The binder, a nanobody, covered a patch in the C-terminal part of its target, a nuclease. This surface comprised a short strand, stretches of helix and the loop that ends the chain, and it mixed hydrophobic side chains with charged ones. All binding outcomes were predictions, drawn from modelled rather than measured structures of the complex.

Target sequence: MRESKIERDFCKYATKSGCIAYKFSSPARRGVPDRLIVCPNGVSFFIEFKNETGNLSVMQLREIQKLRDRGQRVYVCDHKGQAETILDLELTGAV

Starting nanobody sequence: QVQLQESGGGLVQAGGSLRLSCAASGNPGDIPLMGWYRQAPGKEREFVAAINRSGRTIYADSVKGRFTISRDNAKNTVYLQMNSLKPEDTAVYYCASLRGDYWGQGTQVTVSS

A model of the two together, with the target as the first chain:
Amino acid sequence: MRESKIERDFCKYATKSGCIAYKFSSPARRGVPDRLIVCPNGVSFFIEFKNETGNLSVMQLREIQKLRDRGQRVYVCDHKGQAETILDLELTGAV
Amino acid sequence: QVQLQESGGGLVQAGGSLRLSCAASGNPGDIPLMGWYRQAPGKEREFVAAINRSGRTIYADSVKGRFTISRDNAKNTVYLQMNSLKPEDTAVYYCASLRGDYWGQGTQVTVSS
Repeated sequence: MRESKIERDFCKYATKSGCIAYKFSSPARRGVPDRLIVCPNGVSFFIEFKNETGNLSVMQLREIQKLRDRGQRVYVCDHKGQAETILDLELTGAV
Repeated sequence: QVQLQESGGGLVQAGGSLRLSCAASGNPGDIPLMGWYRQAPGKEREFVAAINRSGRTIYADSVKGRFTISRDNAKNTVYLQMNSLKPEDTAVYYCASLRGDYWGQGTQVTVSS
């Protein structure tokens, strides 16, 4: 429930900022991040939402590392201010 | 495993200054994006400032012109210089990697009027 609210609020913010927040899934792979964010000028990144007390599973940690090994930016967020700041930094190139 | 430790918090009169430090340990060599967040009682955690690997900075509007973030890569330390402090700056201040991998435990800043 808390992850759902944070994720929903972020997706609204991303849309207002000119991005598309795709729900990301892979039927053949467990532990992929929650969202792929696609923004103007070739900017894209992955974002995983967790609740305040939740930990990532071993499968999630492994998938995140595989994506990072391939040069992908993957963020793990537990509150909306963090996620909105990340989007702002991505759009300005300050990442 | 990286650990972040804040220091420098305390009680200060309005108009005063404090400097927060965030020391990273446990082989922190490549943390490209570091920042400060704060949380006042009964409020959501909010962004304060961030600095990337090359020293480029960004600030929340409420602190622009008053706060300065910097980093000393040789010491693996990030600083937040807070000037012209106001009672509304009262909060627990957290250092974090903005990737979400690491968070400090927080340091209390209290600004009295």

Residues were numbered sequentially along each chain, without an antibody numbering scheme. Each candidate was made from, and compared with, the best design so far, termed the template. Mutations were always in the binder.

## Candidate 1

The Arg56 to Ser and Leu98 to Pro mutations severely compromised predicted affinity. Arg56, in CDR2, had hydrogen-bonded to the backbone of the target's Thr92 and rested against Ala94, while Leu98, in CDR3, had grazed the strand and adjoining helix. The candidate could not be placed reliably. Serine's short reach or proline's rigidity may have been responsible.

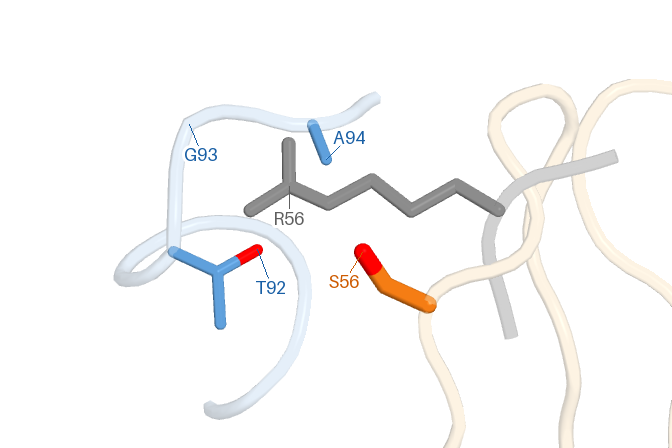
Arg56 to Ser beside the target's Thr92, Gly93 and Ala94, with the old side chain gray, the new one orange and target residues blue. Each close-up shows one of several predicted models, with close polar atoms joined by dashes; the text goes by what most predictions agree on, which may be fewer bonds.

## Candidate 2

With Asn52 to Arg and Arg56 to Ile in place, predicted binding fell sharply. Both positions lay in CDR2, where Asn52 had only brushed the target's Ala94. No dependable complex emerged, but isoleucine's side chain could not have supplied a hydrogen bond to the target's Thr92, and arginine may have crowded position 52.

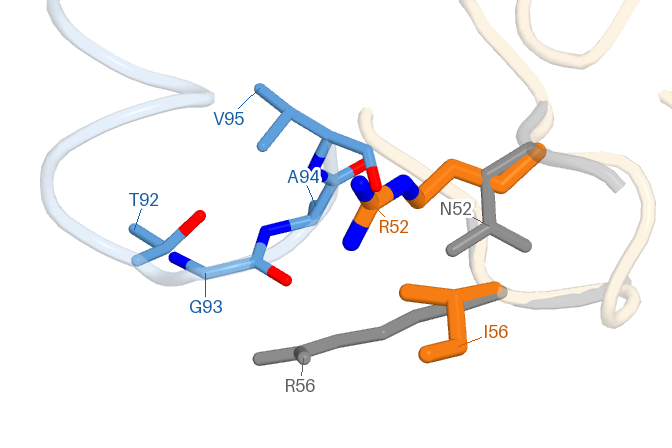
Asn52 to Arg and Arg56 to Ile, laid onto the template's pose, near target residues Thr92 to Val95.

## Candidate 3

When Asn52 to Lys was made alone, predicted recognition of the target deteriorated. The binding orientation became uncertain even though the binder kept Arg56. Despite its faint contact with the target's Ala94, position 52 therefore seemed to matter, perhaps because a small, neutral side chain fitted best there.

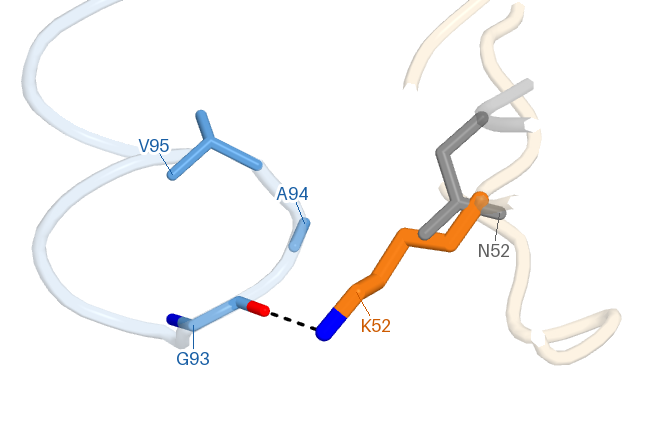
Asn52 to Lys near the target's Gly93, Ala94 and Val95.

## Candidate 4

Leu33 to Tyr, together with Arg56 to Ile, was expected to weaken binding. Leu33, in CDR1, had made hydrophobic contact with the target's Leu89 and Val95. A polar-tipped ring may have suited that space poorly, although the model was inconclusive and the loss of Arg56 offered another explanation.

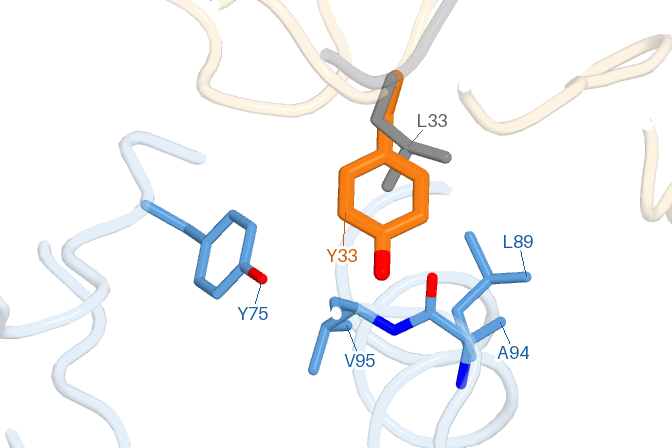
Leu33 to Tyr among the target's Tyr75, Leu89, Ala94 and Val95.

## Candidate 5

The Ile58 to Thr and Gly100 to Arg mutations reduced predicted affinity. Ile58, in CDR2, had leaned on the target's Leu89, and Gly100, in CDR3, had skimmed Val76 and Gln82. No trustworthy arrangement was found. Threonine offered less hydrophobic surface, while arginine added bulk and charge where there had been no side chain.

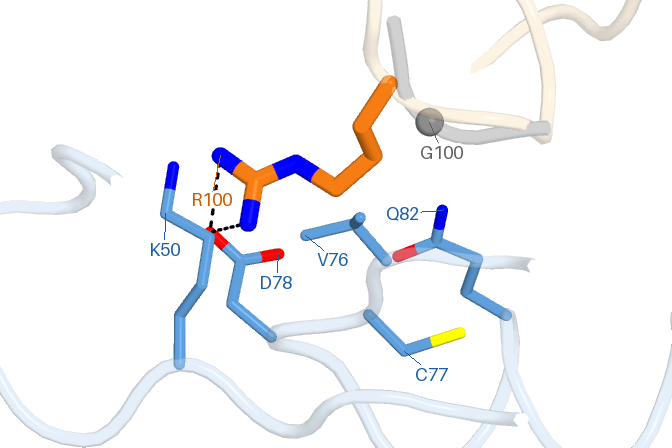
Gly100 to Arg near the target's Lys50, Val76, Asp78 and Gln82.

## Candidate 6

With Leu33 to Ile and Arg56 to Val in place, modelled binding fell. The candidate had no well-defined position on the target. Isoleucine branches closer to the backbone than leucine and may have met the target's Leu89 and Val95 differently, while valine lacked arginine's hydrogen-bond donors.

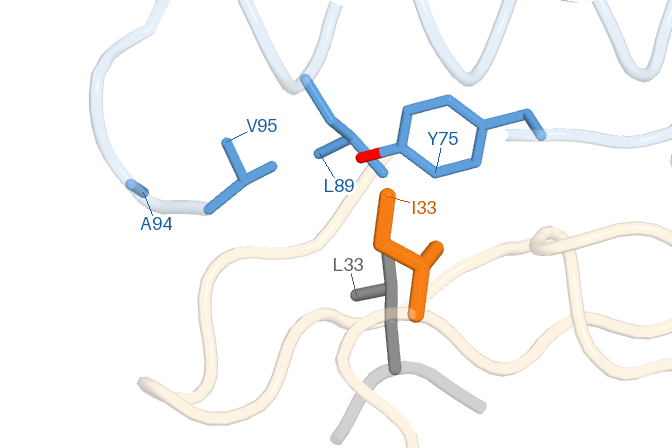
Leu33 to Ile near the target's Tyr75, Leu89, Ala94 and Val95.

## Candidate 7

Once Asn52 to Arg and Arg99 to Ser were made, predicted recognition worsened. Arg99, in CDR3, had lain against the target's Tyr75 and similarly charged Arg68, and formed a main-chain hydrogen bond with Val76. Serine removed the repulsion but also most of the packing surface. With the complex unresolved, neither mutation could be singled out.

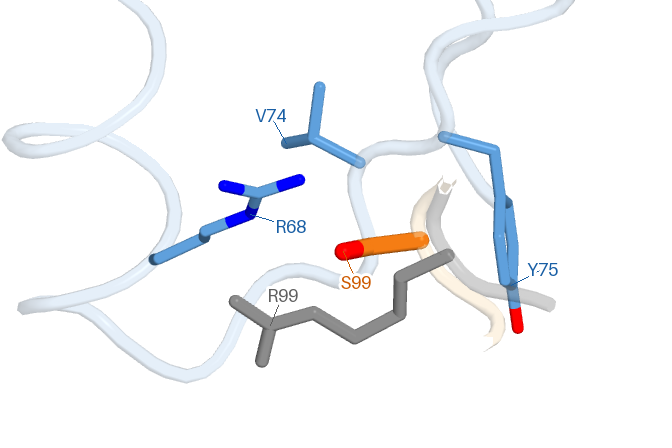
Arg99 to Ser near the target's Arg68, Val74 and Tyr75.

## Candidate 8

Arg56 to Val with Gly100 to Tyr was expected to weaken binding. Valine again gave up the side chain that had reached the target's Thr92, and tyrosine introduced a large ring near Val76 and Gln82. Either could have contributed, as the model gave no reliable new contacts.

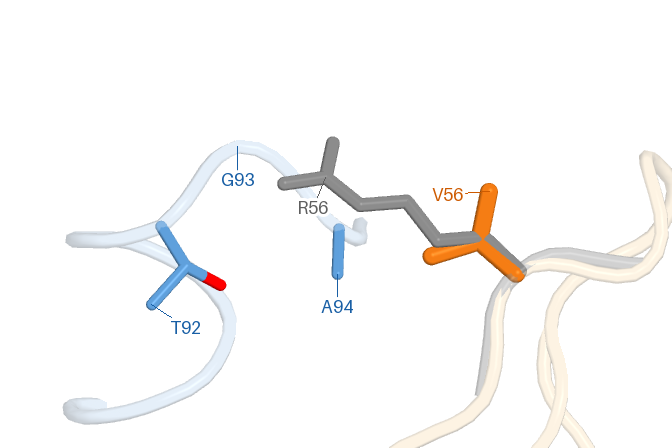
Arg56 to Val, superimposed on the template's pose, beside the target's Thr92, Gly93 and Ala94.

## Candidate 9

The Leu98 to Met and Arg99 to Tyr mutations boosted predicted affinity. Tyr99 preserved the packing against the target's Arg68 and Tyr75 and the main-chain bond to Val76, without setting two positive charges together. That relief was a plausible cause, though it was not tested alone. Met98 touched the target only lightly, and the binder's Ile58 gained contact with Ala94. This candidate became the template.

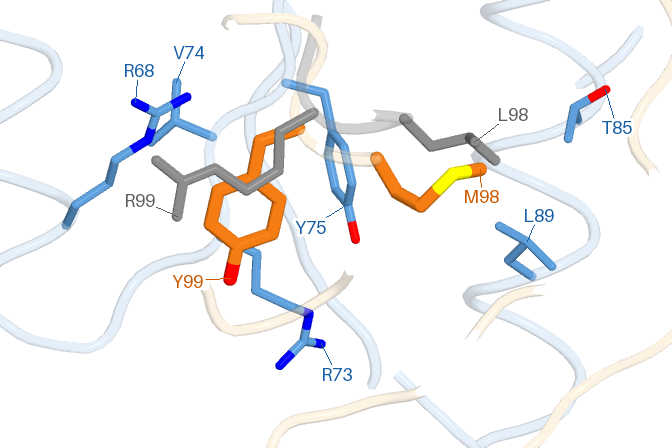
Arg99 to Tyr and Leu98 to Met with the target's Arg68, Tyr75, Thr85 and Leu89.

## Candidate 10

With Leu33 to Pro in place, predicted binding declined. In the new template Leu33 lay against the target's Val95, whereas proline made no lasting contact. Its compact ring probably fell short of this hydrophobic partner and may also have strained CDR1.

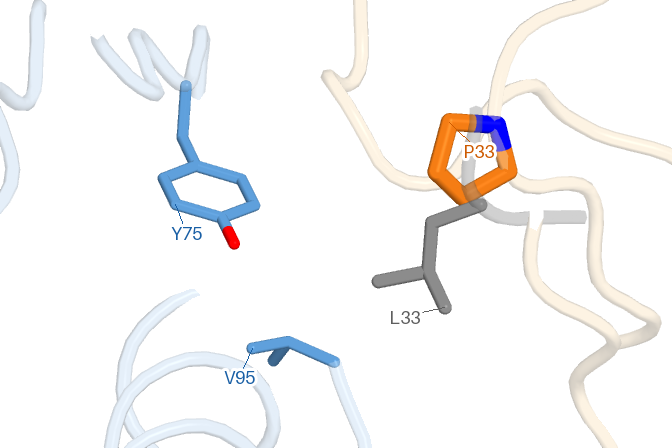
Leu33 to Pro near the target's Tyr75 and Val95.

## Candidate 11

When Leu33 to Trp and Asn52 to Asp were made, predicted recognition deteriorated greatly. Trp33 covered the target's Ala94 as well as Val95. Asp52, however, lost the hydrogen bond that Asn52 had by then formed with the Ala94 backbone, possibly because aspartate lacks an amide donor. The salt bridge from framework Arg45 to the target's Asp78 also disappeared.

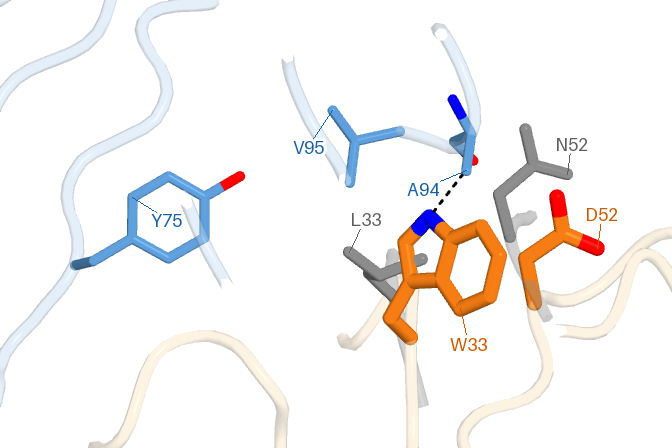
Leu33 to Trp and Asn52 to Asp near the target's Tyr75, Ala94 and Val95.

## Candidate 12

Ile58 to Tyr was expected to improve binding. Isoleucine had contacted the target's Leu89, Thr92 and Ala94, and tyrosine kept the first two, perhaps covering the helix end better with its broad ring. Nearby, the binder's Asn52 gave up its bond to Ala94 and settled against Val95, while Arg56 gained contact with Gly93. The mutation was carried into the template.

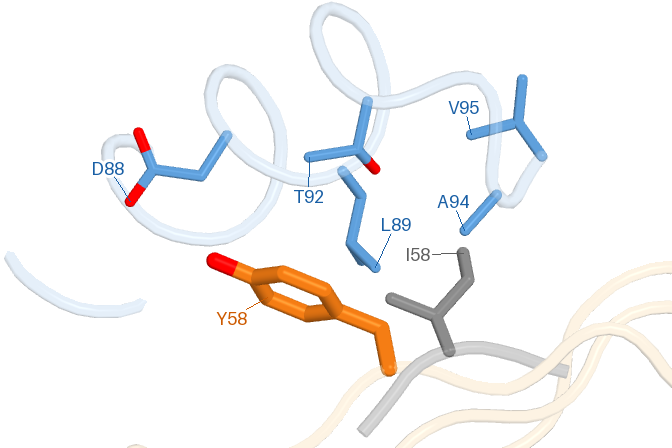
Ile58 to Tyr beside the target's Asp88, Leu89, Thr92, Ala94 and Val95.

## Candidate 13

The Tyr58 to Ser and Asp101 to Gln mutations heavily compromised predicted affinity. Serine merely grazed the target's Leu89 and Ala94. In CDR3, Gln101 touched the target's Val76 but replaced the salt bridge to Arg68 with a hydrogen bond, usually a weaker link. The binder's Leu33, Arg45 and Arg56 also lost contacts, suggesting a general loosening.

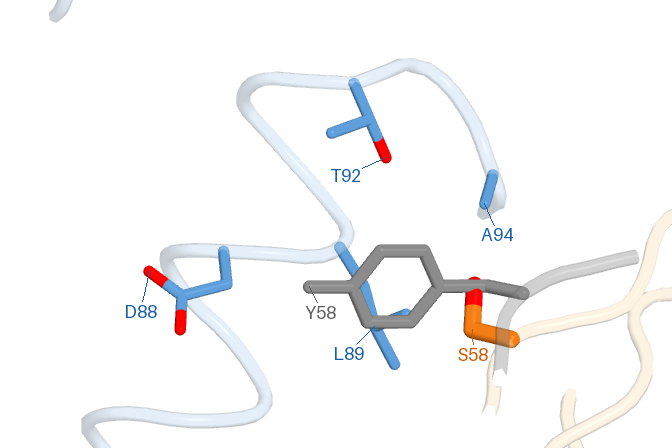
Tyr58 to Ser near the target's Asp88, Leu89, Thr92 and Ala94.

## Candidate 14

With Tyr99 to Asp and Asp101 to Gln in place, predicted binding fell steeply. The pair removed both the ring lying against the target's Arg68 and Tyr75 and the established partner for the Arg68 charge. No credible complex was obtained, so moving the acid to position 99 apparently did not compensate.

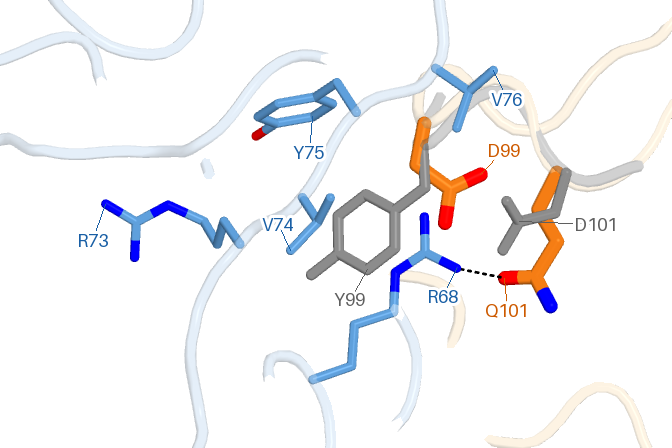
Tyr99 to Asp and Asp101 to Gln near the target's Arg68, Tyr75 and Val76.

## Candidate 15

Once Gly100 to Glu was made, predicted recognition deteriorated markedly. Glutamate formed a salt bridge with the target's Arg68, but the binder's Asp101 lost its own, and Arg45 parted from the target's Asp78. New contacts with the target's Leu89 and Ala94 did not make up the difference. A side chain here seemed to displace existing interactions.

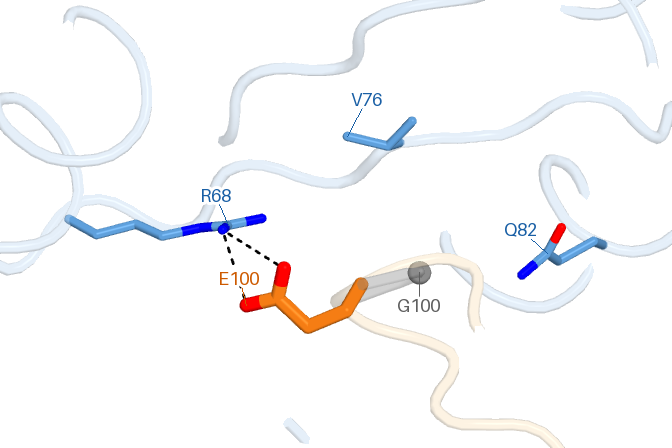
Gly100 to Glu with the target's Arg68, Val76 and Gln82.

## Candidate 16

Leu33 to Ile with Tyr58 to Phe was expected to weaken binding substantially. Ile33 still met the target's Val95, and Phe58 kept Leu89 while exchanging Thr92 for Ala94. The binder's Asn52 lost its packing and backbone hydrogen bond with Val95, and Ala50 lost contact with Leu89. Either the altered branching or the missing hydroxyl may have shifted CDR2.

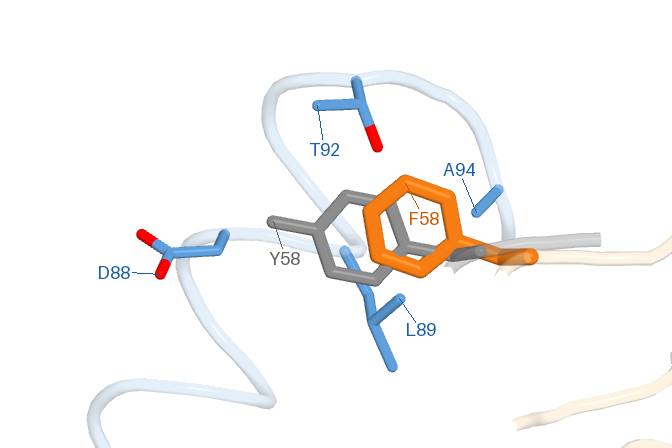
Tyr58 to Phe beside the target's Asp88, Leu89, Thr92 and Ala94.

## Candidate 17

The Thr57 to Trp and Gly100 to Pro mutations greatly lowered predicted affinity. Thr57, in CDR2, had been in slight contact with the target's Ala94, and Gly100 with Val76 and Gln82. The candidate's placement was too uncertain to interpret, though proline may have denied CDR3 a backbone shape available to glycine.

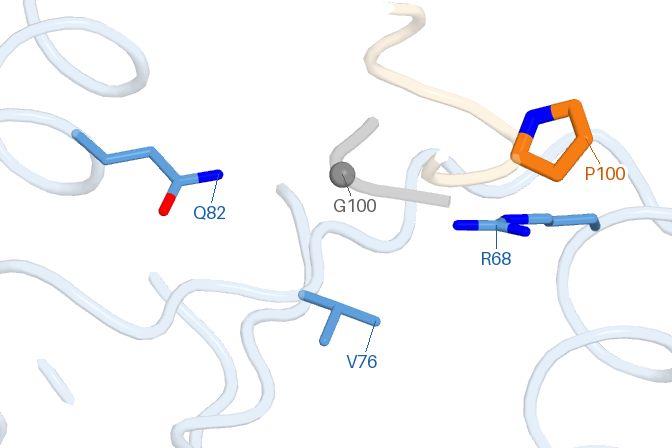
Gly100 to Pro, overlaid on the template's pose, near the target's Arg68, Val76 and Gln82.

## Candidate 18

With Tyr99 to Trp and Gly100 to Asn in place, modelled binding dropped sharply. Trp99 retained tyrosine's contacts, and both new residues hydrogen-bonded to the target's Arg68. Yet the salt bridges from the binder's Asp101 and Arg45 were lost, as with Glu100, which suggested a similar disturbance despite gains elsewhere.

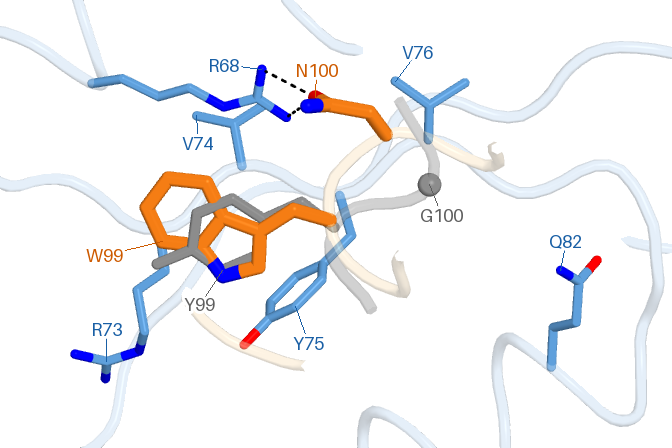
Tyr99 to Trp and Gly100 to Asn with the target's Arg68, Tyr75, Val76 and Gln82.

## Candidate 19

When Ile31 to Leu and Ala50 to Ser were made, predicted recognition improved. Position 31, in CDR1, had no stable target contact before or after. In CDR2, Ser50 touched the target's Leu89 more lightly than alanine had. The binder's Leu33 regained Leu89, while Arg56 no longer packed against Gly93. These shifts did not clearly explain the gain. Both mutations were kept.

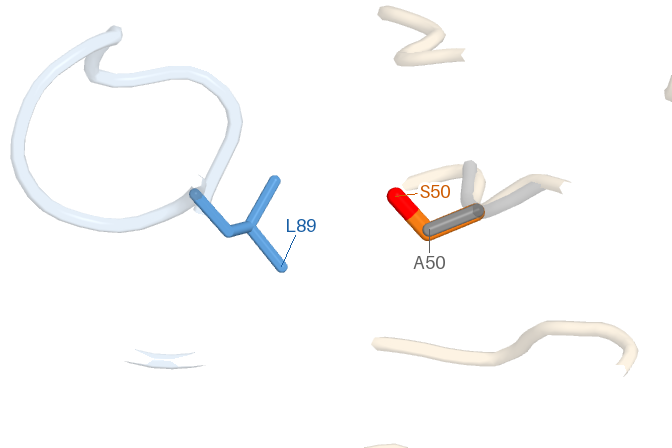
Ala50 to Ser beside the target's Leu89.

The best design overall thus carried Ile31 to Leu, Ala50 to Ser, Ile58 to Tyr, Leu98 to Met and Arg99 to Tyr. Its interface was modelled with confidence, and it was predicted to bind far better than the starting nanobody.

Final sequence: QVQLQESGGGLVQAGGSLRLSCAASGNPGDLPLMGWYRQAPGKEREFVASINRSGRTYYADSVKGRFTISRDNAKNTVYLQMNSLKPEDTAVYYCASMYGDYWGQGTQVTVSS

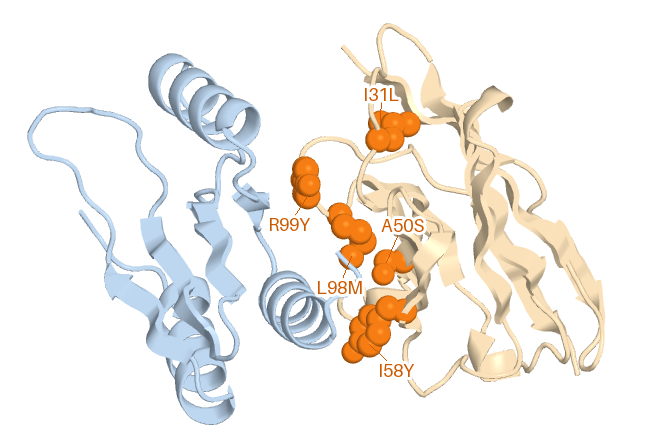
The final complex, with the target pale blue, the binder pale orange and side chains differing from the start shown as orange spheres.

Around the target's Arg68 and strand, the predictions favored a neutral aromatic residue at binder position 99, where tyrosine covered Arg68 and Tyr75 while its backbone bonded to Val76. They also favored Asp101 as the charge partner of Arg68, with glycine at position 100. Every replacement of that glycine fared worse, although only glutamate was tested alone.

Along the target's helix and terminal loop, they favored Leu33 against Leu89 and Val95, Tyr58 over Leu89 and Thr92, and framework Phe47, never varied, on Thr85. The exposed backbone of the target's loop suited hydrogen-bond donors, with Asn52 reaching Val95 and Arg56 reaching Thr92 and Gly93. Arg56 was never mutated alone, so its importance remained an inference.

The predictions argued against charge at binder position 52, proline at 33, short or purely hydrophobic side chains at 56, small polar ones at 58, and new contacts with the target's Arg68 made at the expense of its salt bridge to Asp101.